# A nanobody against a DUF4178 domain-containing protein

A glutamate set among aromatic residues marked the binding site on the target, a DUF4178 domain-containing protein from Micromonosporaceae. The binder was a 119-residue nanobody. All structures and binding effects described here came from computation, and none was measured.

Target sequence: MGFFDRQVAASDVEPEPIREPRPAWMKPEAVIPGVVAESHVLVHTDRVAVAISGLLAYPAGFEFSVTAVLRTPDRRVDLMHHHRVGYWAGQPVPAEFLRVGVQFADGSTVTNMDRRSLTPLDAEPAGRLLFPGSSQSDARRHEAHYWIWPLPPSGPVTFVCEWPAYDMPESRLEVDGQVILDAAARAVRLWPDTDETTG

Starting nanobody: EVQLVESGGGLVQPGGSLRLSCAASGFTLRYYSFSWVRQAPGKGLEWVSYISDDSSYINYADSVKGRFTISRDNSKNTLYLQMNSLRAEDTASYYCARLDNEYFFLYVWGQGTLVTVSS

Modelled complex:
Amino acid sequence: MGFFDRQVAASDVEPEPIREPRPAWMKPEAVIPGVVAESHVLVHTDRVAVAISGLLAYPAGFEFSVTAVLRTPDRRVDLMHHHRVGYWAGQPVPAEFLRVGVQFADGSTVTNMDRRSLTPLDAEPAGRLLFPGSSQSDARRHEAHYWIWPLPPSGPVTFVCEWPAYDMPESRLEVDGQVILDAAARAVRLWPDTDETTG
Amino acid sequence: EVQLVESGGGLVQPGGSLRLSCAASGFTLRYYSFSWVRQAPGKGLEWVSYISDDSSYINYADSVKGRFTISRDNSKNTLYLQMNSLRAEDTASYYCARLDNEYFFLYVWGQGTLVTVSS
């Protein structure tokens, strides 16, 4: 008796792979990332909390999650659904937008207010990249995912957040970049020969 | 195999209308979010409009709000941009672009279609 006790229907249909060159700055598809196992609370006040979590490191970059929570629900948080389009449109950033950035040991910075996503990226982009991903919001909670390329240098990685609508000034949380680099060294490439372009 | 092909551009007088189409092949349109982006002669790229994968979230650049409408027809695997009340400043090559499924960057682009607004 199998663990799930089910009969699996046979399938002899294989989807055809879409074969296109992948830029080096994209998150790889067939890699299990190394994990930084801790969540870090960046801000915790009587009104708001912001935490950094879900630090997952890949051979060339890493991702993280931001969770922002209000003690008292406020429907203005629902405006976070508009943030990915707001920074695309070049309009003033509303006070309800949670500003997120990262500073690296070499002094370079990336933020979720960067407008480079309005242009096509080539195989050799200038500097570091930060891309927002999926997010969920309701009146109390905002969760957002971010991808950063390339991996940090050794030394401090400083997460920076600001949330003007809730009087959260620029706040900082430092993480040892070596922890991210060590996690990246634990990443597992699943099928290296099937991920290669055969031309 | 993964392609986006724009069509429907051309010469139009100020105040006129055009409907651009963006035909997708090699993938299913309904799983992706899209943008229209334009490039006026001698200028950089300008974002025009965005539509989410389920069409529940749509937005426009201020320069085109109220005049342009983005839409999709998933049964025809095609994205549209209806452009009304056209102005000389709308003269540009128009591109549709697919966003990455996981992170919001423009990865797959069409070849563009030229819109010229002049008398």

Residues were numbered sequentially along each chain, without an antibody numbering scheme. Substitutions always refer to the binder. Each trial was built from, and compared with, the best design so far, which was initially the starting nanobody.

## The CDR3 loop and its flanks

Trial 1 introduced F105Y+L106R in CDR3. Binder F105 had packed against target W25, M26 and F131, while L106 grazed a mostly nonpolar patch including target L118 and L121. The variant was predicted to be the weaker binder and was set aside. It had no reliable pose. Arginine may have suited that patch poorly, but the two effects could not be separated.

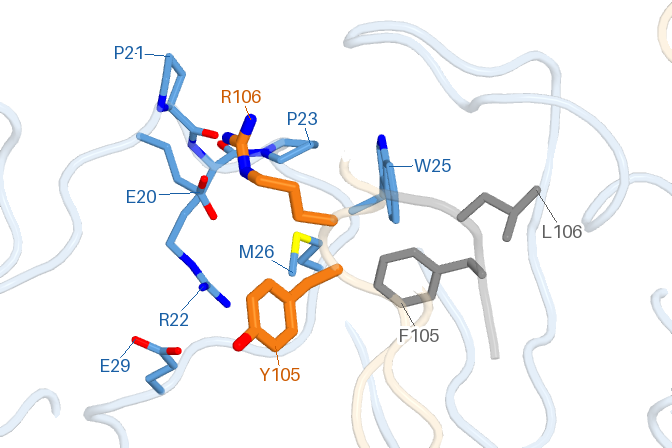
F105Y+L106R laid onto the earlier design's pose near target R22, W25 and M26, with old side chains gray, new ones orange and target residues blue. These views use one predicted model apiece and draw its polar contacts as dashes; only those that persist from model to model count as bonds in the text.

Trial 2 modeled E102P+F104L. Binder E102 had formed a salt bridge with target K27, and F104 had rested on target R84, P132 and G133, with a backbone hydrogen bond to P132. The pair appeared to impair predicted binding severely and was dropped. No pose was dependable, but proline would remove the charge and constrain the loop, and leucine offers less flat surface.

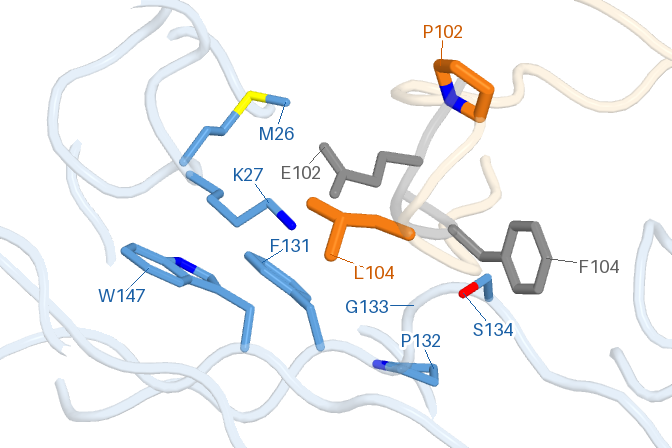
E102P+F104L near target K27, P132 and G133.

In trial 3, N59D+Y103N replaced a CDR2 residue that brushed target V85 and a tyrosine that hydrogen-bonded to target E63 while packing on F131, P132, G133, H145, Y146 and W147. It yielded a far looser predicted binder, which was not kept. Its placement was uncertain; asparagine was probably too short to fill the tyrosine's site.

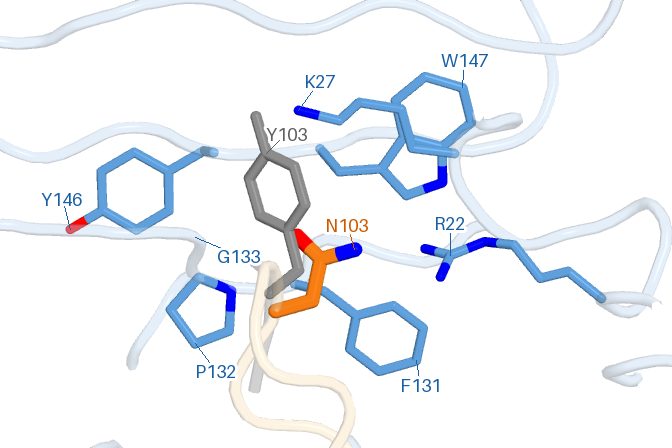
Y103N near target F131, Y146 and W147.

Trial 4 combined G26V+F104V. Binder G26, in CDR1, had scarcely reached target I18, whereas F104 lay against target R84, P132 and G133. The variant was computed to bind much more weakly and was discarded without a credible pose. Valine plausibly covered too little surface, although losing a flexible glycine could also have mattered.

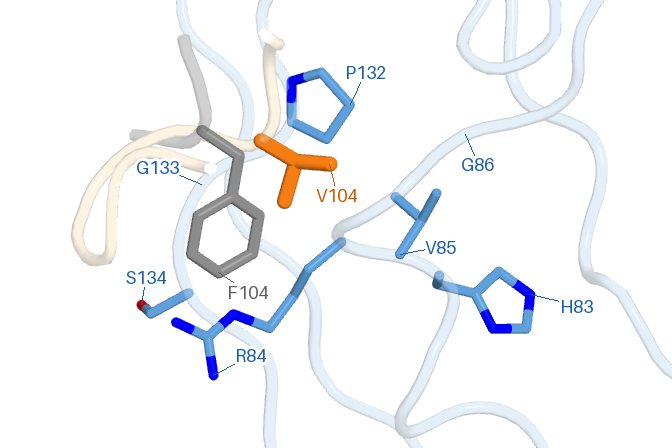
F104V near target R84, P132 and G133.

Trial 5 modeled Y57Q+E102S, removing a CDR2 ring that touched target H81 and the carboxylate paired with target K27. This appeared to impair predicted binding, and the starting design was retained. The pose was unresolved. Serine would relieve the like-charge approach to target E63, but any benefit may have been outweighed by the lost salt bridge.

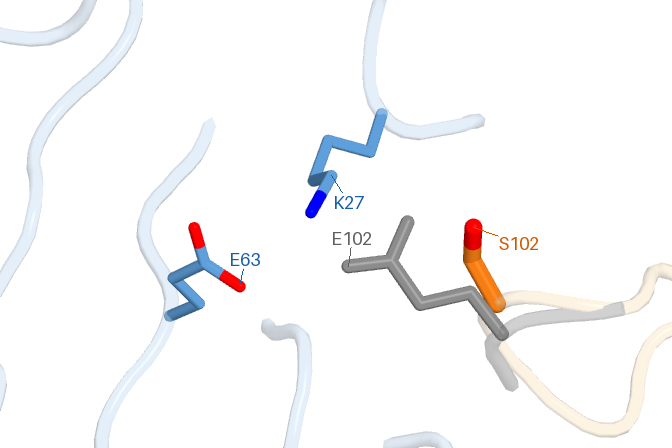
E102S near target K27 and E63.

## CDR2 and the edges of CDR3

Trial 6 applied Y57P+Y107L. Binder Y57 had contacted target H81, and Y107 had packed on target P23 and M26 and hydrogen-bonded to the P21 backbone. The result was predicted to bind about as well as the best design so far, which it did not replace. Binder P57 met target R84, and L107 lay on target P23, W25 and M26. Binder F105 gained target W147, while F104 lost G133. Neither tyrosine seemed indispensable.

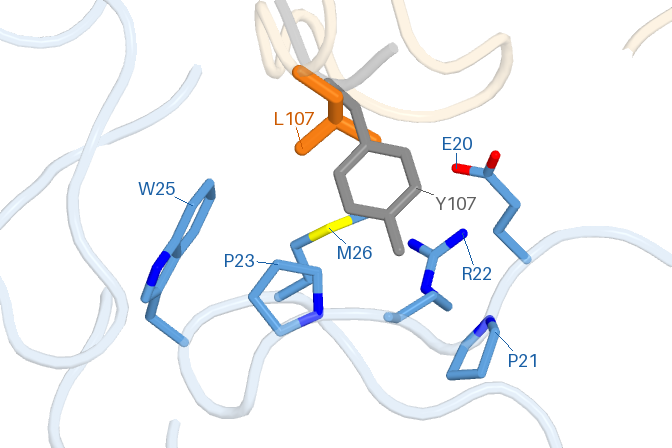
Y107L near target P23, W25 and M26.

Trial 7 introduced R98Y+Y107N. Binder R98 had made only glancing contact with target E20, while Y107 sat against target P21, P23 and M26. The variant was a much weaker binder in the prediction and was rejected. No trustworthy pose emerged to explain this. Since leucine had been tolerated at 107, the loss of R98 at the base of CDR3 remained a candidate cause.

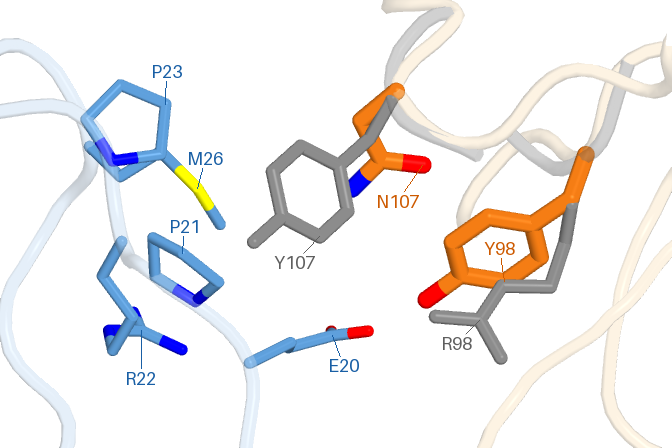
R98Y+Y107N laid onto the earlier design's pose near target E20, P23 and M26.

Trial 8 modeled Y50G+Y103K. Binder Y50, in CDR2, had lightly touched target R84, and Y103 occupied the aromatic site beside target E63. Predicted binding appeared greatly impaired, and the pair was abandoned. The binder could not be placed reliably. Lysine might pair with E63, but presumably could not reproduce a ring's packing.

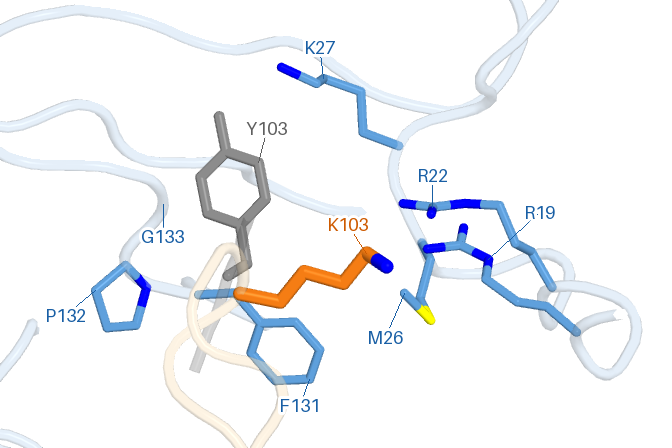
Y103K near target K27, F131 and P132.

In trial 9, Y57H+F105P altered the binder rings that contacted target H81 and the target W25, M26 and F131 cluster, respectively. It yielded a far looser modeled binder and went no further. No convincing pose was found. Proline at 105 would remove both the aromatic ring and a backbone NH, possibly distorting CDR3.

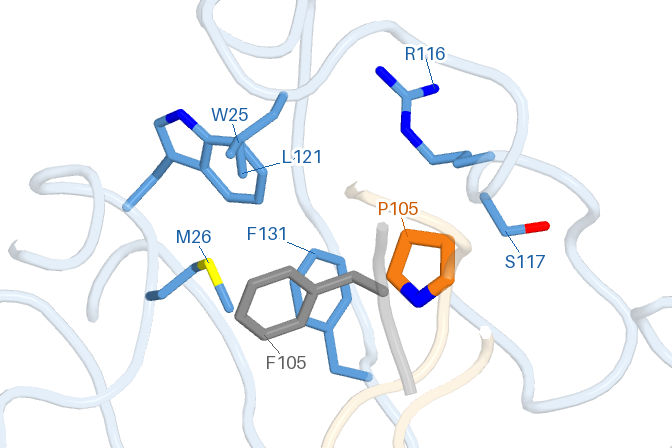
F105P near target W25, M26 and F131.

## The target's strands and the R84 helix

Trial 10 paired Y50R+Y103V. Binder Y50 had skimmed target R84, and Y103 had bonded to target E63 amid H145, Y146 and W147. The variant was expected to bind far more weakly and was not retained. Its pose was indeterminate. Valine lacks both ring and hydroxyl, and the new arginine may have been repelled by R84.

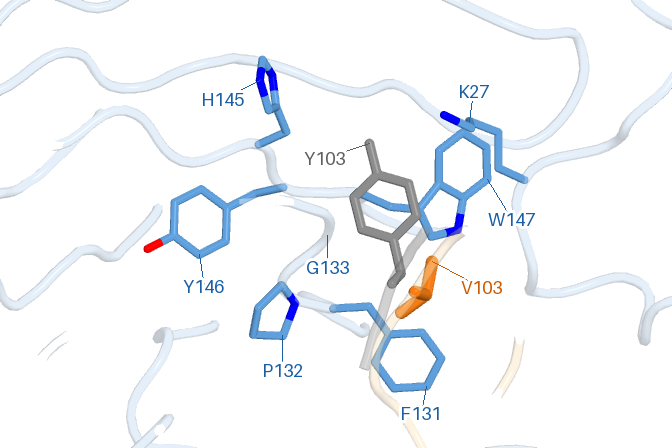
Y103V near target H145, Y146 and W147.

Trial 11 modeled the conservative pair E102D+Y103F, at the binder residues that engaged target K27 and E63, respectively. It appeared to impair predicted binding, so the starting design stayed. No firm pose resulted. Aspartate kept the charge with less reach, and phenylalanine kept the ring without the hydroxyl, suggesting that at least one of these details mattered.

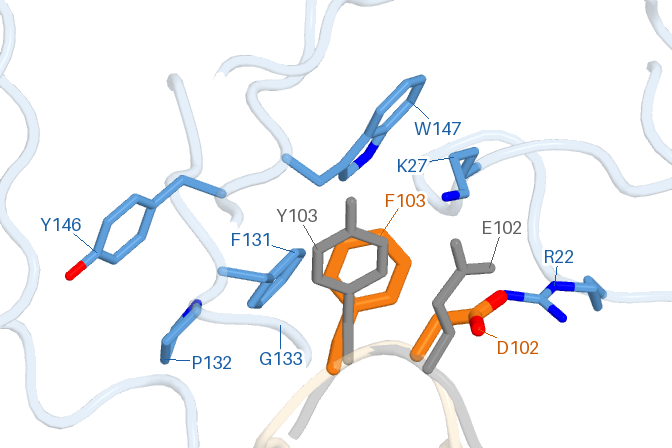
E102D+Y103F near target K27, F131 and W147.

Trial 12 applied L99E+F104W in CDR3. Binder L99 had no steady target contact, and F104 had packed on target R84, P132 and G133. This yielded a tighter predicted binder, which became the best design so far. Binder E99 formed a salt bridge with target R84. W104 preserved the earlier contacts, including the backbone bond to P132, and extended to target H83 and Y87. Binder Y50 also packed on R84, and E102 gained a backbone bond with target S134. Charge pairing and the larger ring could each have contributed.

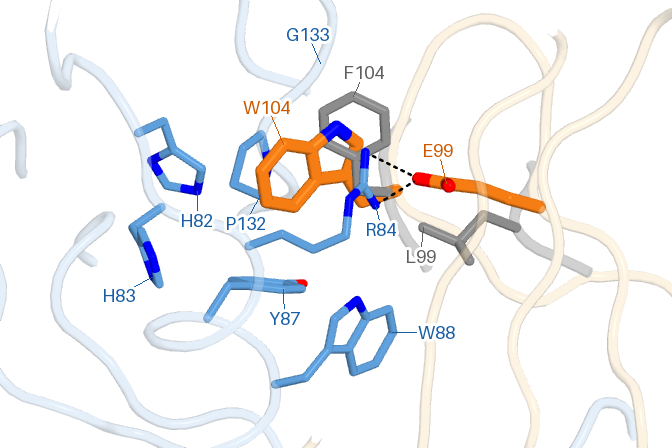
L99E+F104W near target H83, R84, Y87 and P132.

## The target's N-terminal loop

Trial 13 added E102Y+F105S to this new background. Binder E102 had engaged target K27 and the S134 backbone, and F105 now packed on target W25, M26, F131 and W147. The variant was predicted to be much the weaker binder and was set aside. It lacked a dependable pose; giving up a salt bridge and aromatic packing together was a likely cause.

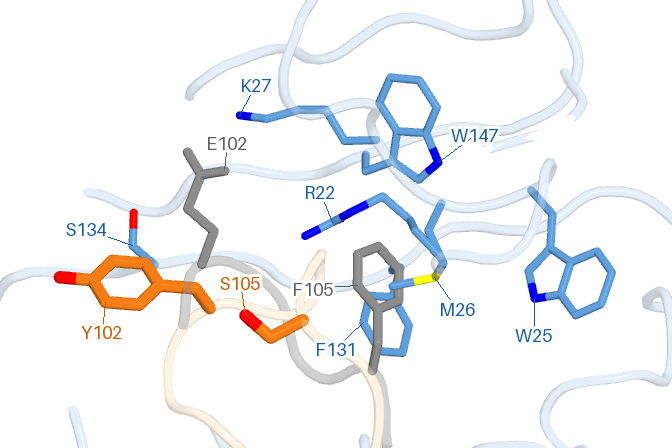
E102Y+F105S near target W25, K27 and F131.

Trial 14 modeled F105Y+Y107D. Binder F105 lay on target W25, M26, F131 and W147. Y107 had bonded to the target E20 and P21 backbone and packed on R22, P23, M26 and L121. The pair appeared to enhance predicted binding greatly and was carried forward.

The pose shifted. Binder Y105 retained the ring's packing and added hydrogen bonds to target R22 and the K27 backbone, while D107 touched only target M26. Binder Y57, Y103 and W109 gained packing on target R84, E63 and L121, respectively; binder W47 lost target V85, and D100 lost its packing on M26. The added hydroxyl plausibly helped secure the target loop. However, F105Y had also featured in the predicted loss of trial 1, so its value probably depended on the accompanying residues.

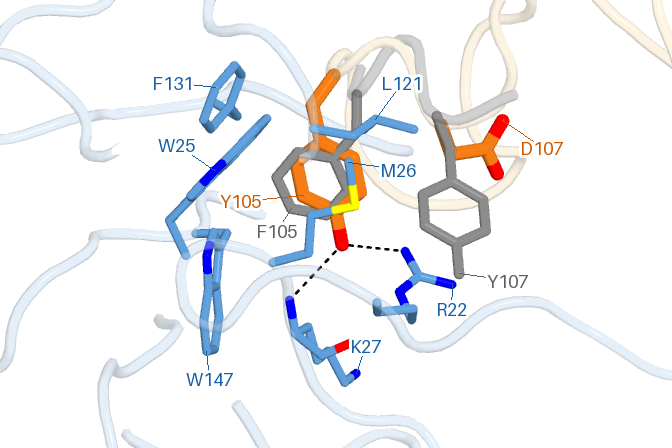
F105Y+Y107D near target R22, W25, M26 and K27.

In trial 15, Y57W+Y105R replaced a binder tyrosine resting on target R84 and the newly installed one bonded to target R22 and K27. It yielded a far looser computed binder and was discarded. No pose could be trusted. Arginine at 105 would sacrifice aromatic packing and bring positive charge toward two basic residues.

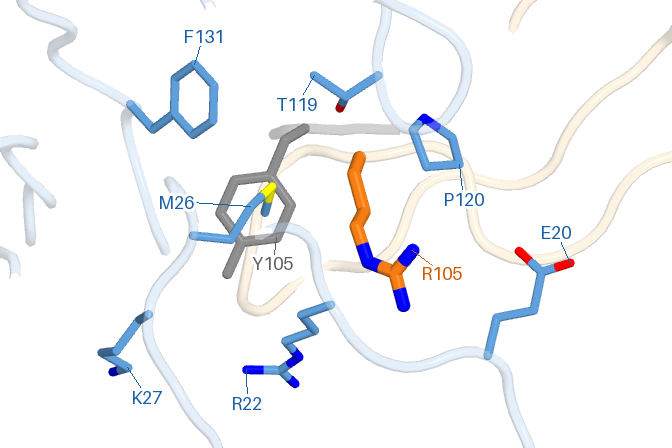
Y105R near target R22, M26 and K27.

## The site around target E63

Trial 16 introduced Y57D+Y103W. Binder Y57 had packed on target R84, and Y103 had hydrogen-bonded to target E63 while packing on K27, F131, G133 and H145 through W147. The variant was predicted to bind much more weakly and was not adopted.

In the shifted pose, binder D57 only grazed R84. W103 still packed broadly but lost F131 and the bond to E63. Binder Y105 lost both hydrogen bonds and its contact with W147. New polar contacts, including a salt bridge from binder E102 to target R22, evidently did not compensate. The bulkier ring may have displaced the loop.

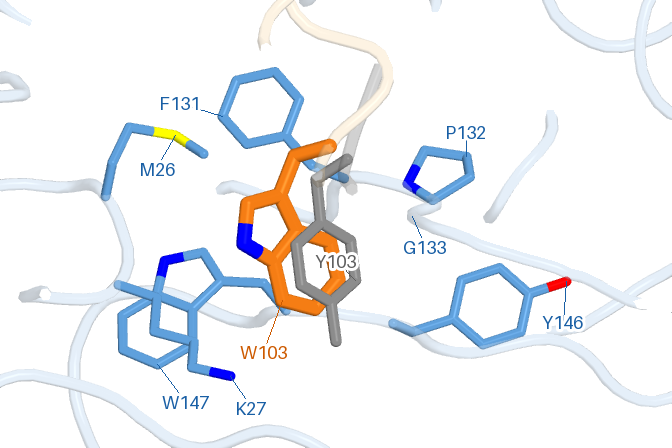
Y103W near target F131, Y146 and W147.

Trial 17 modeled E102H+Y103F, at the binder residues that supplied the salt bridge to target K27 and the hydrogen bond to target E63. It appeared to impair predicted binding severely and was dropped. Binder H102 kept only the backbone bond with target S134. F103 retained most of the packing but lost F131 and the E63 bond. With the ring still seated, the missing polar interactions were the likely cause, though their individual shares were unknown.

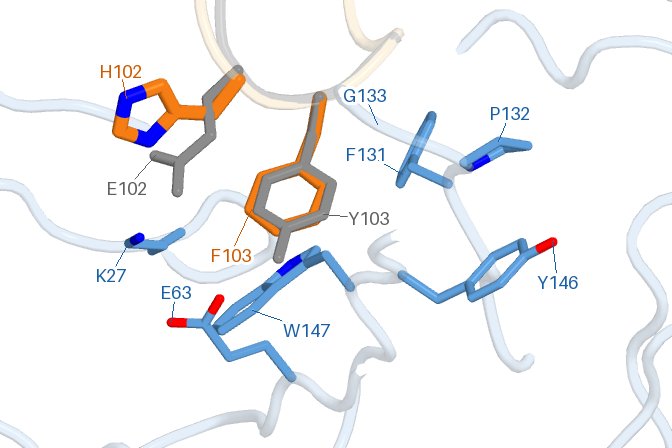
E102H+Y103F near target K27, E63 and W147.

## The assembled interface

The best design overall came from trial 14 and carried L99E+F104W+F105Y+Y107D. It was predicted to bind far better than the starting nanobody, with a confidently modeled interface.

Final nanobody: EVQLVESGGGLVQPGGSLRLSCAASGFTLRYYSFSWVRQAPGKGLEWVSYISDDSSYINYADSVKGRFTISRDNSKNTLYLQMNSLRAEDTASYYCAREDNEYWYLDVWGQGTLVTVSS

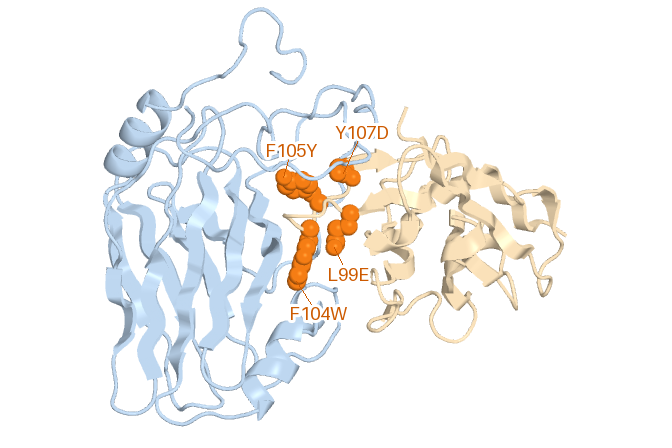
The final complex, with the target pale blue, the binder pale orange and side chains that differ from the start shown as orange spheres.

The predictions favored three consecutive aromatic residues in the binder's CDR3. Position 103 suited tyrosine, with its ring against target H145, Y146 and W147 and a hydrogen bond to E63. Position 104 suited tryptophan, spanning target R84, Y87 and P132. Position 105 suited tyrosine, packing on target W25, M26, F131 and W147 while bonding to R22 and the K27 backbone.

Acidic residues beside these rings met the target's positive charges: binder E99 paired with target R84 and R116, D100 with R22, and E102 with K27. Binder Y50 and W47 covered target W88, and framework V37, L45 and W109 supplied nonpolar packing along target L118, P120 and L121. Binder positions 57 and 107 appeared more permissive.

Because substitutions always came in pairs, no single effect was isolated. Taken together, the predictions argued against replacing E102 or Y103, even conservatively, against smaller aliphatic residues at 104, and against proline, serine or arginine at 105.